# Nanobody design review: peptidyl-prolyl cis-trans isomerase C

The target is peptidyl-prolyl cis-trans isomerase C.

Target sequence: MARASARHILVKTREEAEKLKQRLEKGEDFAVLAKKYSLCPSKKQGGDLGEFGPGQMVKAFDDVVFKKALLTIHGPVKTRFGFHLIQTLYRS

Starting nanobody, numbered sequentially along the chain: QVQLVESGGGLVQAGDSLRLSCAASGRTSSISAVAWFRQAPGKEREFVAAITWIAELAYYADSVRGRFTISKDNAKNTVNLRMNSLKSEDTAIYYCAATVRRLSDYIGSENYYDYWGQGTQVTVSS

Folding the sequences together gives this model.
């Protein structure tokens, strides 16, 4: 059974997400930005969601985690909660 | 299998606050979402709020938005519903429900949830 570990930052607007993505790509710390800016409770853990299986995240998020490249910052991904920047850390 | 036990119901006055808890046990790592539903006498059961299990993101029915807060305590595998500014219209049996199905747009539909608690009565008097 497939498992993955990921972290994310959730913000309200696409513009906020794109600005944060550029900062991450320039080397700013993902966990620091998550703690400061994320709207998700996982901000307390630097955006870390731990390990989970397929279907435990909404589809748009789930597709990134189980289908797209590891370690790359993906997004902005729109959900009803806002815009996500997603980094899949491993998949088994 | 997932087992759910609600607690915290009771008789309160309009304007009061009350906190319901839902303790989950069994295969809790498979849960995708937990929700509260309620059923007033003579009415159909209706959605109140839901929380996604991993990300802990919340959904609310319009009738309770701004007054109720759903949250999860990871250490105790419990989902809490804090109900503020209670009205007589909130009088109902409150049910905790869980699903292991893929998260979907059906999060507010009672048919999406396969595991149900026995319910706890909330009565709001004027």
């Amino acid at each position: 059974m497939a498992r993955a570990s990921a972290r994310h930052i959730l913000v309200k607007t696409r513009e906020e997400a794109e600005k944060l993505k550029q900062r991450l790509e320039k080397g700013e710390d993902f966990a620091v930005l998550a703690k400061k800016y994320s709207l998700c409770p996982s901000k307390k853990q630097g955006g870390d969601l731990g390990e989970f299986g397929p279907g435990q995240m909404v589809k748009a998020f789930d597709d990134v985690v189980f289908k797209k490249a590891l370690l790359t910052i993906h997004g902005p991904v729109k959900t009803r909660f806002g815009f996500h920047l997603i980094q899949t850390l491993y998949r088994s | 299998q997932v087992q759910l036990v609600e607690s915290g119901g009771g008789l309160v006055q309009a304007g009061d606050s009350l906190r319901l808890s839902c303790a989950a046990s069994g295969r809790t790592s498979s849960i995708s979402a937990v929700a509260w539903f309620r059923q007033a006498p003579g009415k159909e059961r209706e959605f109140v709020a839901a929380i996604t299990w991993i990300a802990e993101l919340a959904y609310y029915a319009d009738s309770v938005r701004g007054r109720f807060t759903i949250s999860k305590d990871n250490a105790k595998n419990t989902v809490n519903l804090r109900m503020n500014s209670l009205k007589s219209e909130d009088t109902a049996i409150y049910y905790c429900a869980a699903t292991v199905r893929r998260l979907s747009d059906y999060i507010g539909s009672e048919n999406y949830y396969d595991y149900w608690g026995q319910g706890t009565q909330v009565t709001v008097s004027s």

All structures and outcomes described here are computational predictions, not measurements.

## Design 1: I31T + L57F + R102K

Scoring of I31T + L57F + R102K places its predicted binding below that of the starting nanobody, the first baseline. Binder T31 keeps the backbone hydrogen bond to target Q56, and F57 still rests against target L10, C40 and F81. Binder K102 loses arginine's salt bridge to target D62, a plausible cost that cannot be separated from the other mutations.

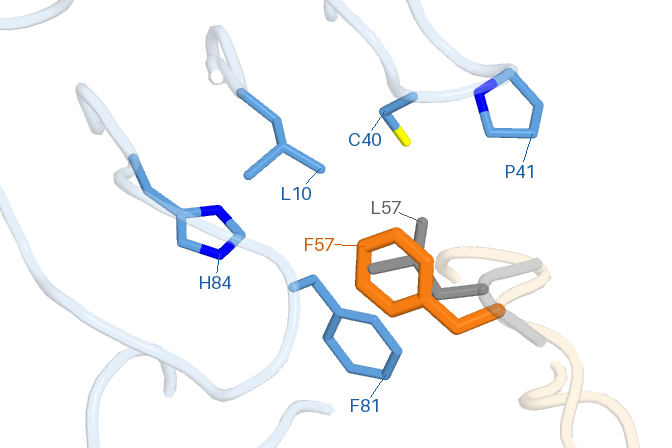
L57F near target L10, C40 and F81, with the old side chain gray, the new one orange and target residues blue. Only one of the repeated predictions is pictured each time, with dashes for its possible hydrogen bonds; the description keeps to bonds found in a majority of the models.

## Design 2: L57E

The L57E variant shows far poorer predicted binding. In the baseline, binder L57 in CDR2 covers target L10, C40 and F81; with glutamate, the nanobody cannot be placed reliably. Burying a charge against this nonpolar patch is probably too costly.

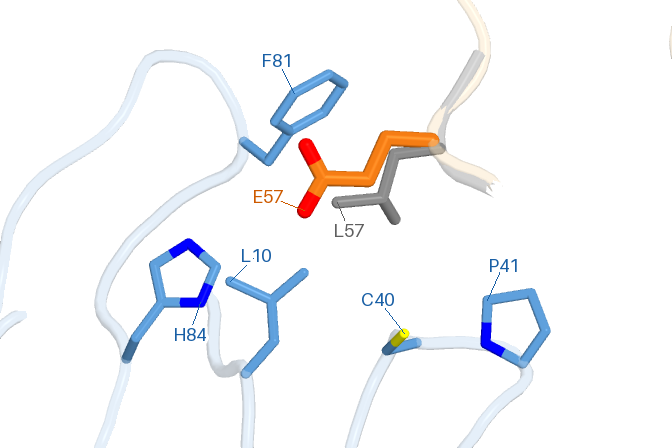
L57E overlaid on the baseline pose, beside target L10, C40 and F81.

## Design 3: S29D + I54L + Y59W

In this model, S29D + I54L + Y59W appears to leave the nanobody much worse at binding. The baseline bonds S29's backbone to target Q56, sets I54 against target F52, Q56 and M57, and lays Y59 on target R80 and F81. The variant's placement is too uncertain to reveal which mutation does the damage.

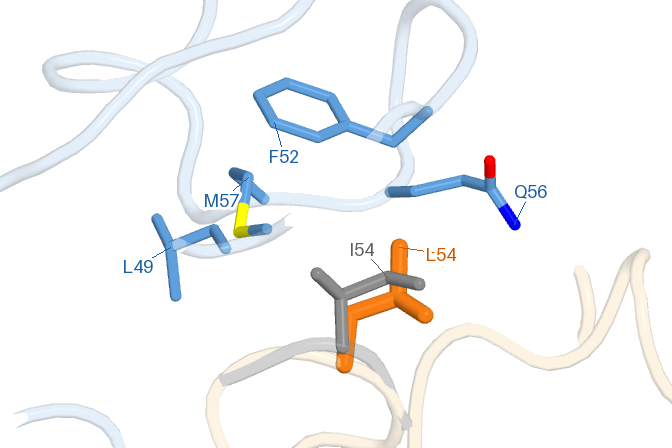
I54L among target L49, F52, Q56 and M57.

## Design 4: S32D + L57T + Y59E

Variant S32D + L57T + Y59E is predicted to be strongly affinity-lowering and yields no dependable pose. Binder S32 only grazes the target in the baseline, whereas L57 and Y59 both meet target F81. Making both of these polar probably undermines hydrophobic packing, though the added charge at binder position 32 may contribute.

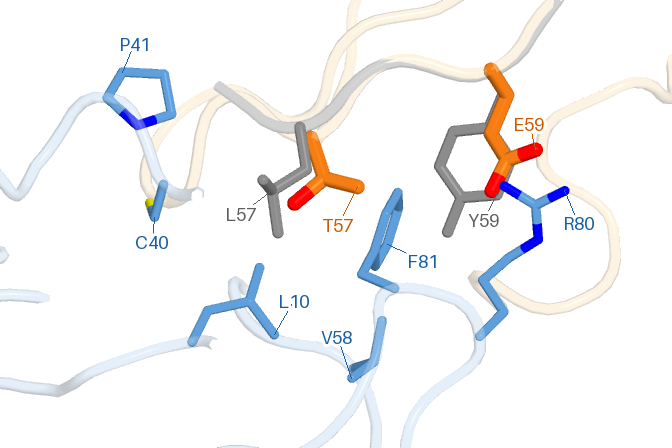
L57T and Y59E superimposed on the baseline pose, near target L10, C40, R80 and F81.

## Design 5: Y59V

Scoring of Y59V against the target puts it above the baseline in predicted binding. Binder V59 touches target R80 and F81 just as tyrosine does, so an aromatic ring is unnecessary here. A compact side chain may fit more easily, but the unchanged contacts do not explain the gain. Y59V is carried forward.

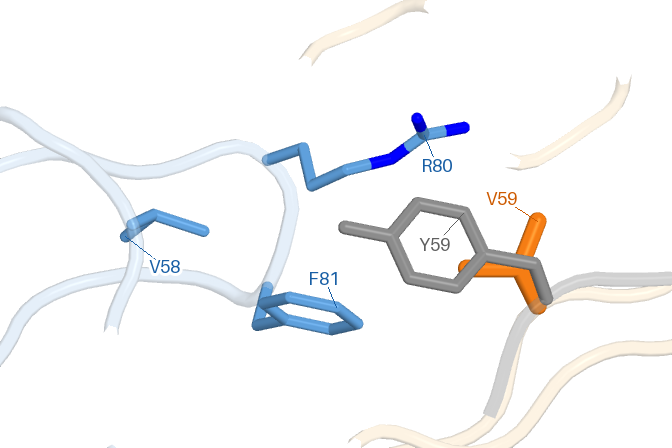
Y59V beside target V58, R80 and F81.

## Design 6: I54V

The I54V variant shows essentially unchanged predicted binding. Valine is one carbon smaller yet still reaches target F52, Q56 and M57, suggesting that this hydrophobic contact tolerates a little trimming. The baseline keeps I54.

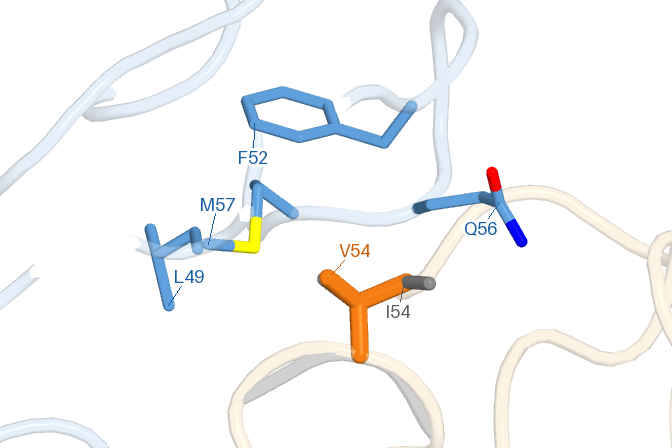
I54V with target L49, F52, Q56 and M57.

## Design 7: I54Y + L57W + A58F

As modelled, I54Y + L57W + A58F leaves the nanobody far worse at binding, with no trustworthy placement. In the baseline, binder I54 and L57 already sit against the target, and A58 brushes target F81. Three larger aromatic side chains may overcrowd CDR2, although none is tested alone.

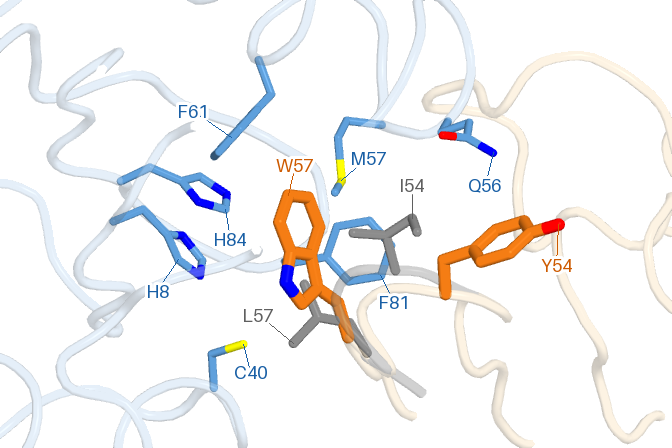
L57W and I54Y near target H8, C40, M57, F61 and F81.

## Design 8: E56Y

Variant E56Y is computed to lower affinity sharply. Both glutamate and tyrosine lie against target P41, so the contacts offer no explanation. Binder E56 may matter through its charge or its effect on the shape of CDR2, and it stays.

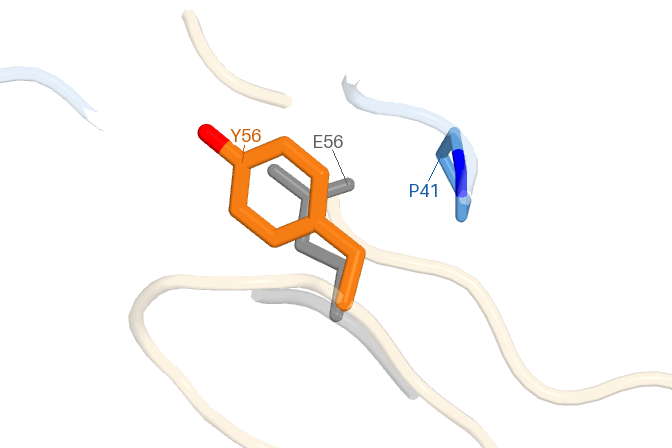
E56Y next to target P41.

## Design 9: A55L

Scoring places A55L about level with the baseline in predicted binding. Binder A55 contacts target M57, while leucine also reaches target H8, C40 and L49. Binder S32 gains a hydrogen bond to the backbone of target G55 as well. The added contacts bring no clear benefit, perhaps because accommodating the branched side chain has a cost, and A55L is not adopted.

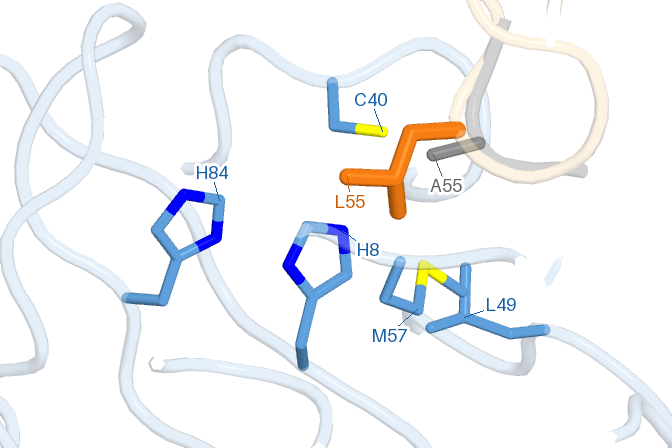
A55L among target H8, C40, L49, M57 and H84.

## Design 10: S30R + S32A + R102Q

The S30R + S32A + R102Q variant shows better predicted binding. Binder positions 30 and 32 make only glancing contact before and after. In CDR3, R102 rests on target G55 but lacks its salt bridge in this baseline; Q102 keeps the packing and adds a hydrogen bond to the backbone of target M57. That bond is a plausible contributor, though not isolated. All three mutations enter the baseline.

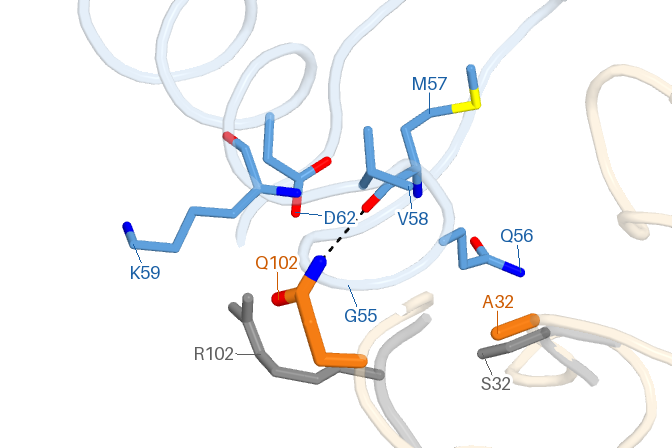
R102Q and S32A near target G55, Q56, M57 and D62.

## Design 11: S29T + A32T + Q102M

In this model, S29T + A32T + Q102M appears to weaken binding greatly. Neither threonine holds a stable contact, so binder position 29 loses its backbone bond to target Q56. Binder M102 touches target M57 but lacks the amide that bonds to its backbone. Binder I54 also leaves target L49, and V59 leaves target R80, suggesting a wider shift.

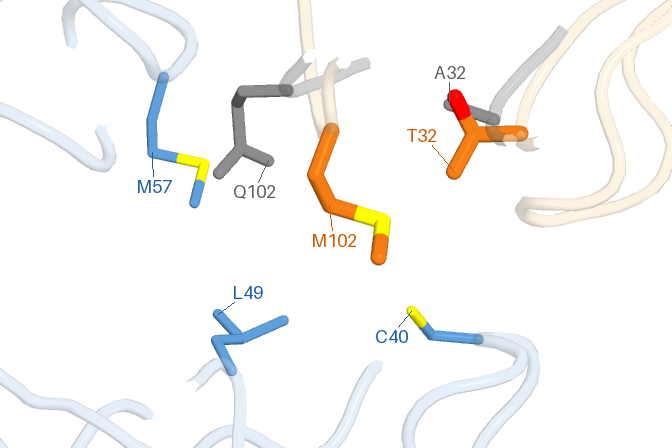
Q102M and A32T, with the old binder overlaid on the new pose and target C40, L49 and M57 drawn.

## Design 12: A55M

Variant A55M is predicted to be affinity-enhancing. Where alanine only skims the surface in this baseline, methionine nestles against target H8, C40, L49, M57, F61 and H84. Binder Q102 also gains a hydrogen bond to target D62. Leucine, tried on an earlier baseline, does not engage target F61 or H84, so methionine's longer, unbranched chain may suit this pocket better. A55M is carried forward.

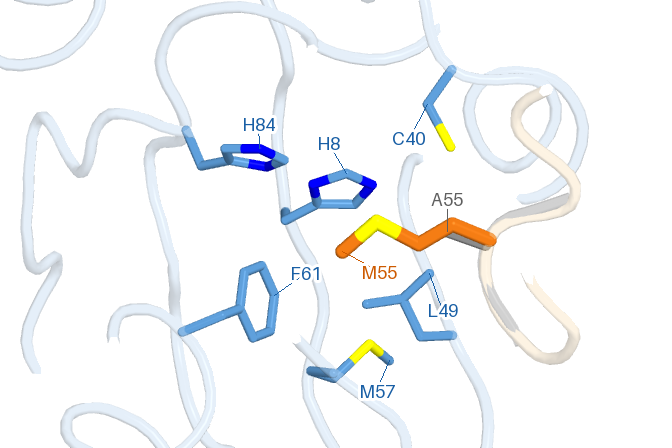
A55M among target H8, C40, L49, M57, F61 and H84.

## Design 13: S29Y + V59I + L103V

Scoring of S29Y + V59I + L103V puts its predicted binding far below the baseline. Binder positions 29 and 59 keep their partners. Binder V103 still touches target M57 and V58, but loses contact with target Q56 and the backbone-to-backbone hydrogen bond with target G55. Branching next to the backbone may disturb that pairing, although the other mutations could share the blame.

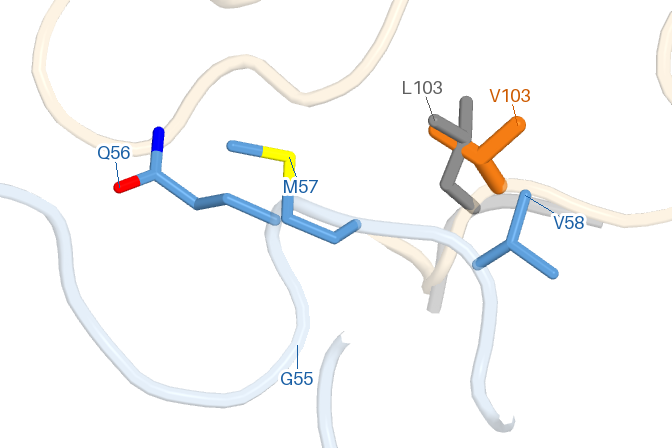
L103V beside target G55, Q56, M57 and V58.

## Design 14: I31S + I54T + L103I

The I31S + I54T + L103I variant shows much poorer computed binding. Binder S31 loses the backbone bond to target Q56, and the more polar T54 keeps target M57 while giving up L49, F52 and Q56. Binder I103, β-branched like valine, likewise lacks the bond to target G55. Any of these losses could matter.

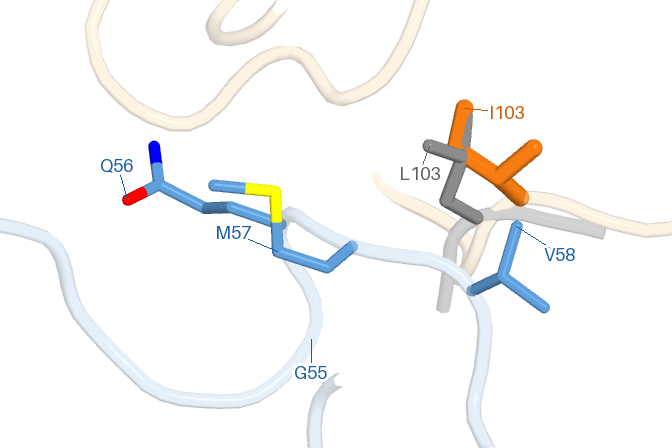
L103I alongside target G55, Q56, M57 and V58.

## Design 15: I31L + L103A + I107M

In this model, I31L + L103A + I107M appears to leave the nanobody better at binding. Binder L31 preserves the backbone bond to target Q56. Binder A103 keeps the bond to target G55 and still touches target M57 and V58, so leucine's bulk seems dispensable.

Binder M107 only brushes target R80 and F81, but nearby binder D105 gains packing against target R80 and a hydrogen bond to its backbone. Meanwhile, binder Q102 loses its bond to target D62. The benefit may come from CDR3 settling differently, and no single mutation can be credited. All three join the baseline.

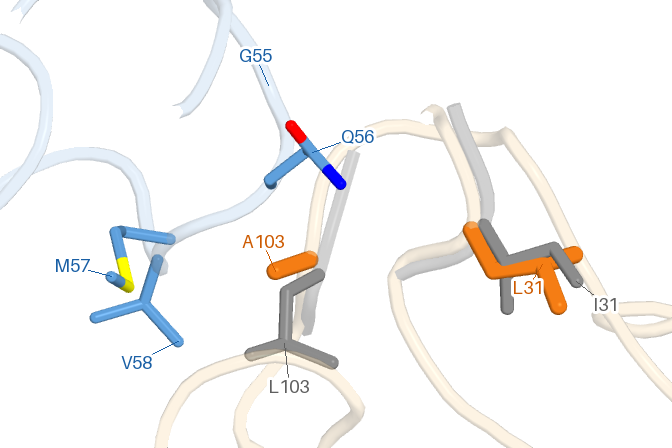
L103A and I31L near target G55, Q56, M57 and V58.

## Design 16: L31F + D105S + M107I

Variant L31F + D105S + M107I is expected to be strongly affinity-lowering. Binder F31 keeps its backbone bond, and position 107 stays peripheral. Binder D105 lies against target T79 and R80 and hydrogen-bonds with the latter, which serine hardly reaches. Binder A103 also loses its bond to target G55. This suggests that aspartate helps anchor CDR3, though D105S is not tested alone.

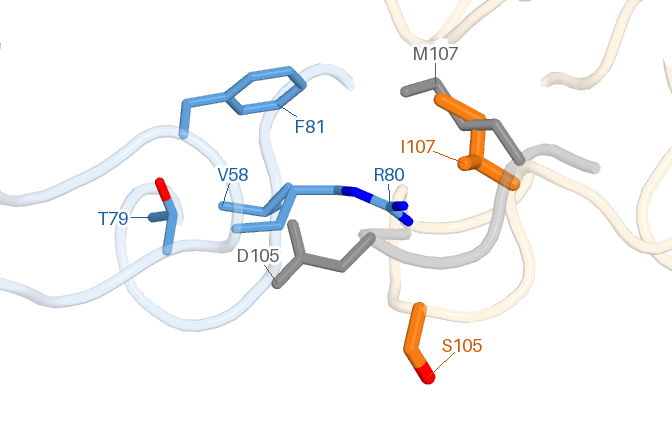
D105S and M107I near target V58, T79, R80 and F81.

## Design 17: T52D + Q102N + S104N

Scoring of T52D + Q102N + S104N places it below the baseline in predicted binding. Binder N102 bonds to the backbone of target G55, M57 and V58, but binder A103 loses its own bond to target G55, and binder M55 parts from target C40. Binder N104 remains marginal, while D52 puts a charge against target F81. That charge or the lost contacts may outweigh the new bonds.

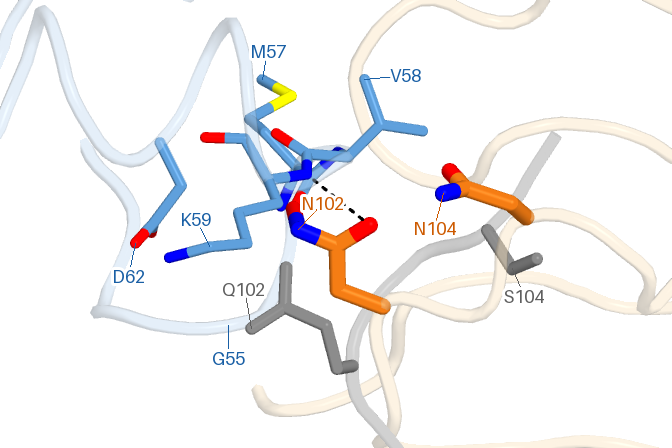
Q102N and S104N beside target G55, M57, V58 and D62.

## Design 18: A103S

The A103S variant shows poorer predicted binding. Serine makes no lasting contact, giving up alanine's bond to target G55 and its packing against target M57 and V58. Binder Q102 takes over the backbone bond and the contact with target V58, apparently without fully compensating. A hydroxyl probably suits this nonpolar spot less well than a plain methyl group.

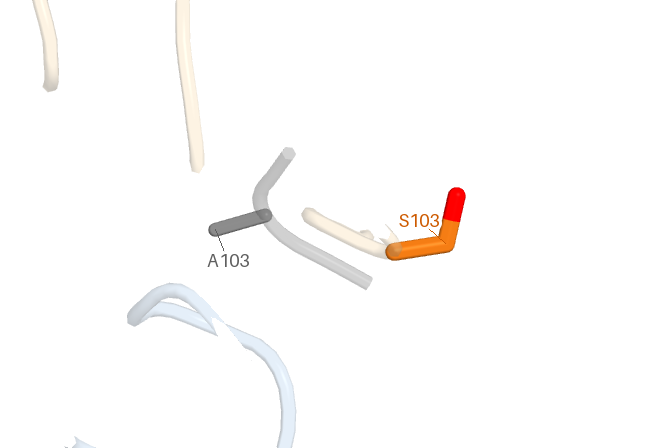
A103S with the old binder overlaid on the new pose, and no target residue near enough to draw.

## Design 19: L57A + A103I + D105M

As modelled, L57A + A103I + D105M leaves the nanobody far worse at binding, without a credible pose. The mutations shrink the side chain covering target L10, C40 and F81, introduce β-branching beside target G55, and remove the aspartate next to target R80. Each is a plausible liability, but their effects cannot be separated.

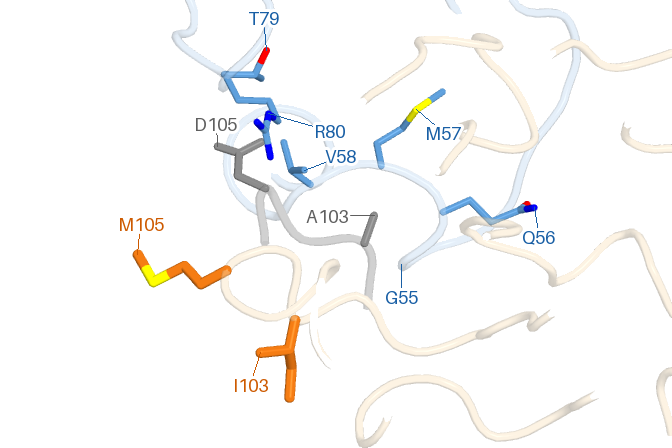
D105M and A103I overlaid on the baseline pose, near target G55, M57, V58, T79 and R80.

## The final design

Design 15 is the best overall, carrying S30R + I31L + S32A + A55M + Y59V + R102Q + L103A + I107M. Its predicted binding is far better than the starting nanobody's, and its interface is modelled with confidence.

Final sequence: QVQLVESGGGLVQAGDSLRLSCAASGRTSRLAAVAWFRQAPGKEREFVAAITWIMELAVYADSVRGRFTISKDNAKNTVNLRMNSLKSEDTAIYYCAATVRQASDYMGSENYYDYWGQGTQVTVSS

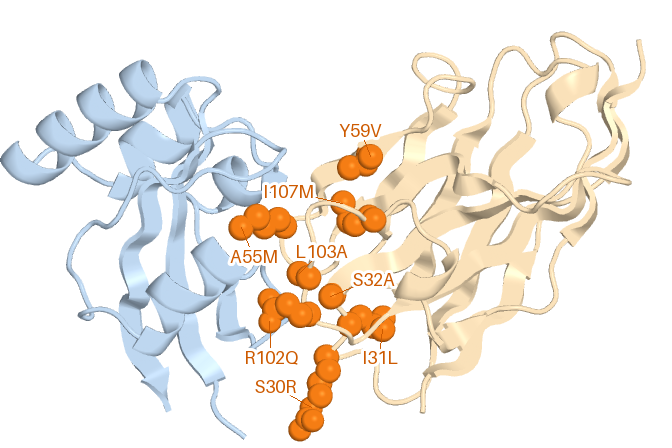
The final complex, with the target pale blue, the binder pale orange and side chains that differ from the start as orange spheres.

## What this target wants from a binder

In CDR2, the predictions favor aliphatic side chains of the right size. These are isoleucine or valine at 54 against target F52, Q56 and M57; methionine at 55 reaching target F61 and H84; leucine at 57 over target L10, C40 and F81; and valine at 59 beside target R80 and F81.

The other loops rely more on hydrogen bonds. Binder S29 and L31 use their backbones to hold target Q56. In CDR3, the favored arrangement has glutamine at 102 bonding to the backbone of target M57, a small nonpolar alanine at 103 pairing with target G55, and aspartate at 105 engaging target R80.

Single mutations argue against glutamate at binder position 57, tyrosine at 56 and serine at 103. Combined mutations argue, less conclusively, against β-branching at 103, replacing D105, and filling CDR2 with aromatic or polar side chains. Overall, the predictions favor filling the pocket around binder position 55 while preserving the backbone hydrogen bonds, and they do not consistently reward added contacts alone.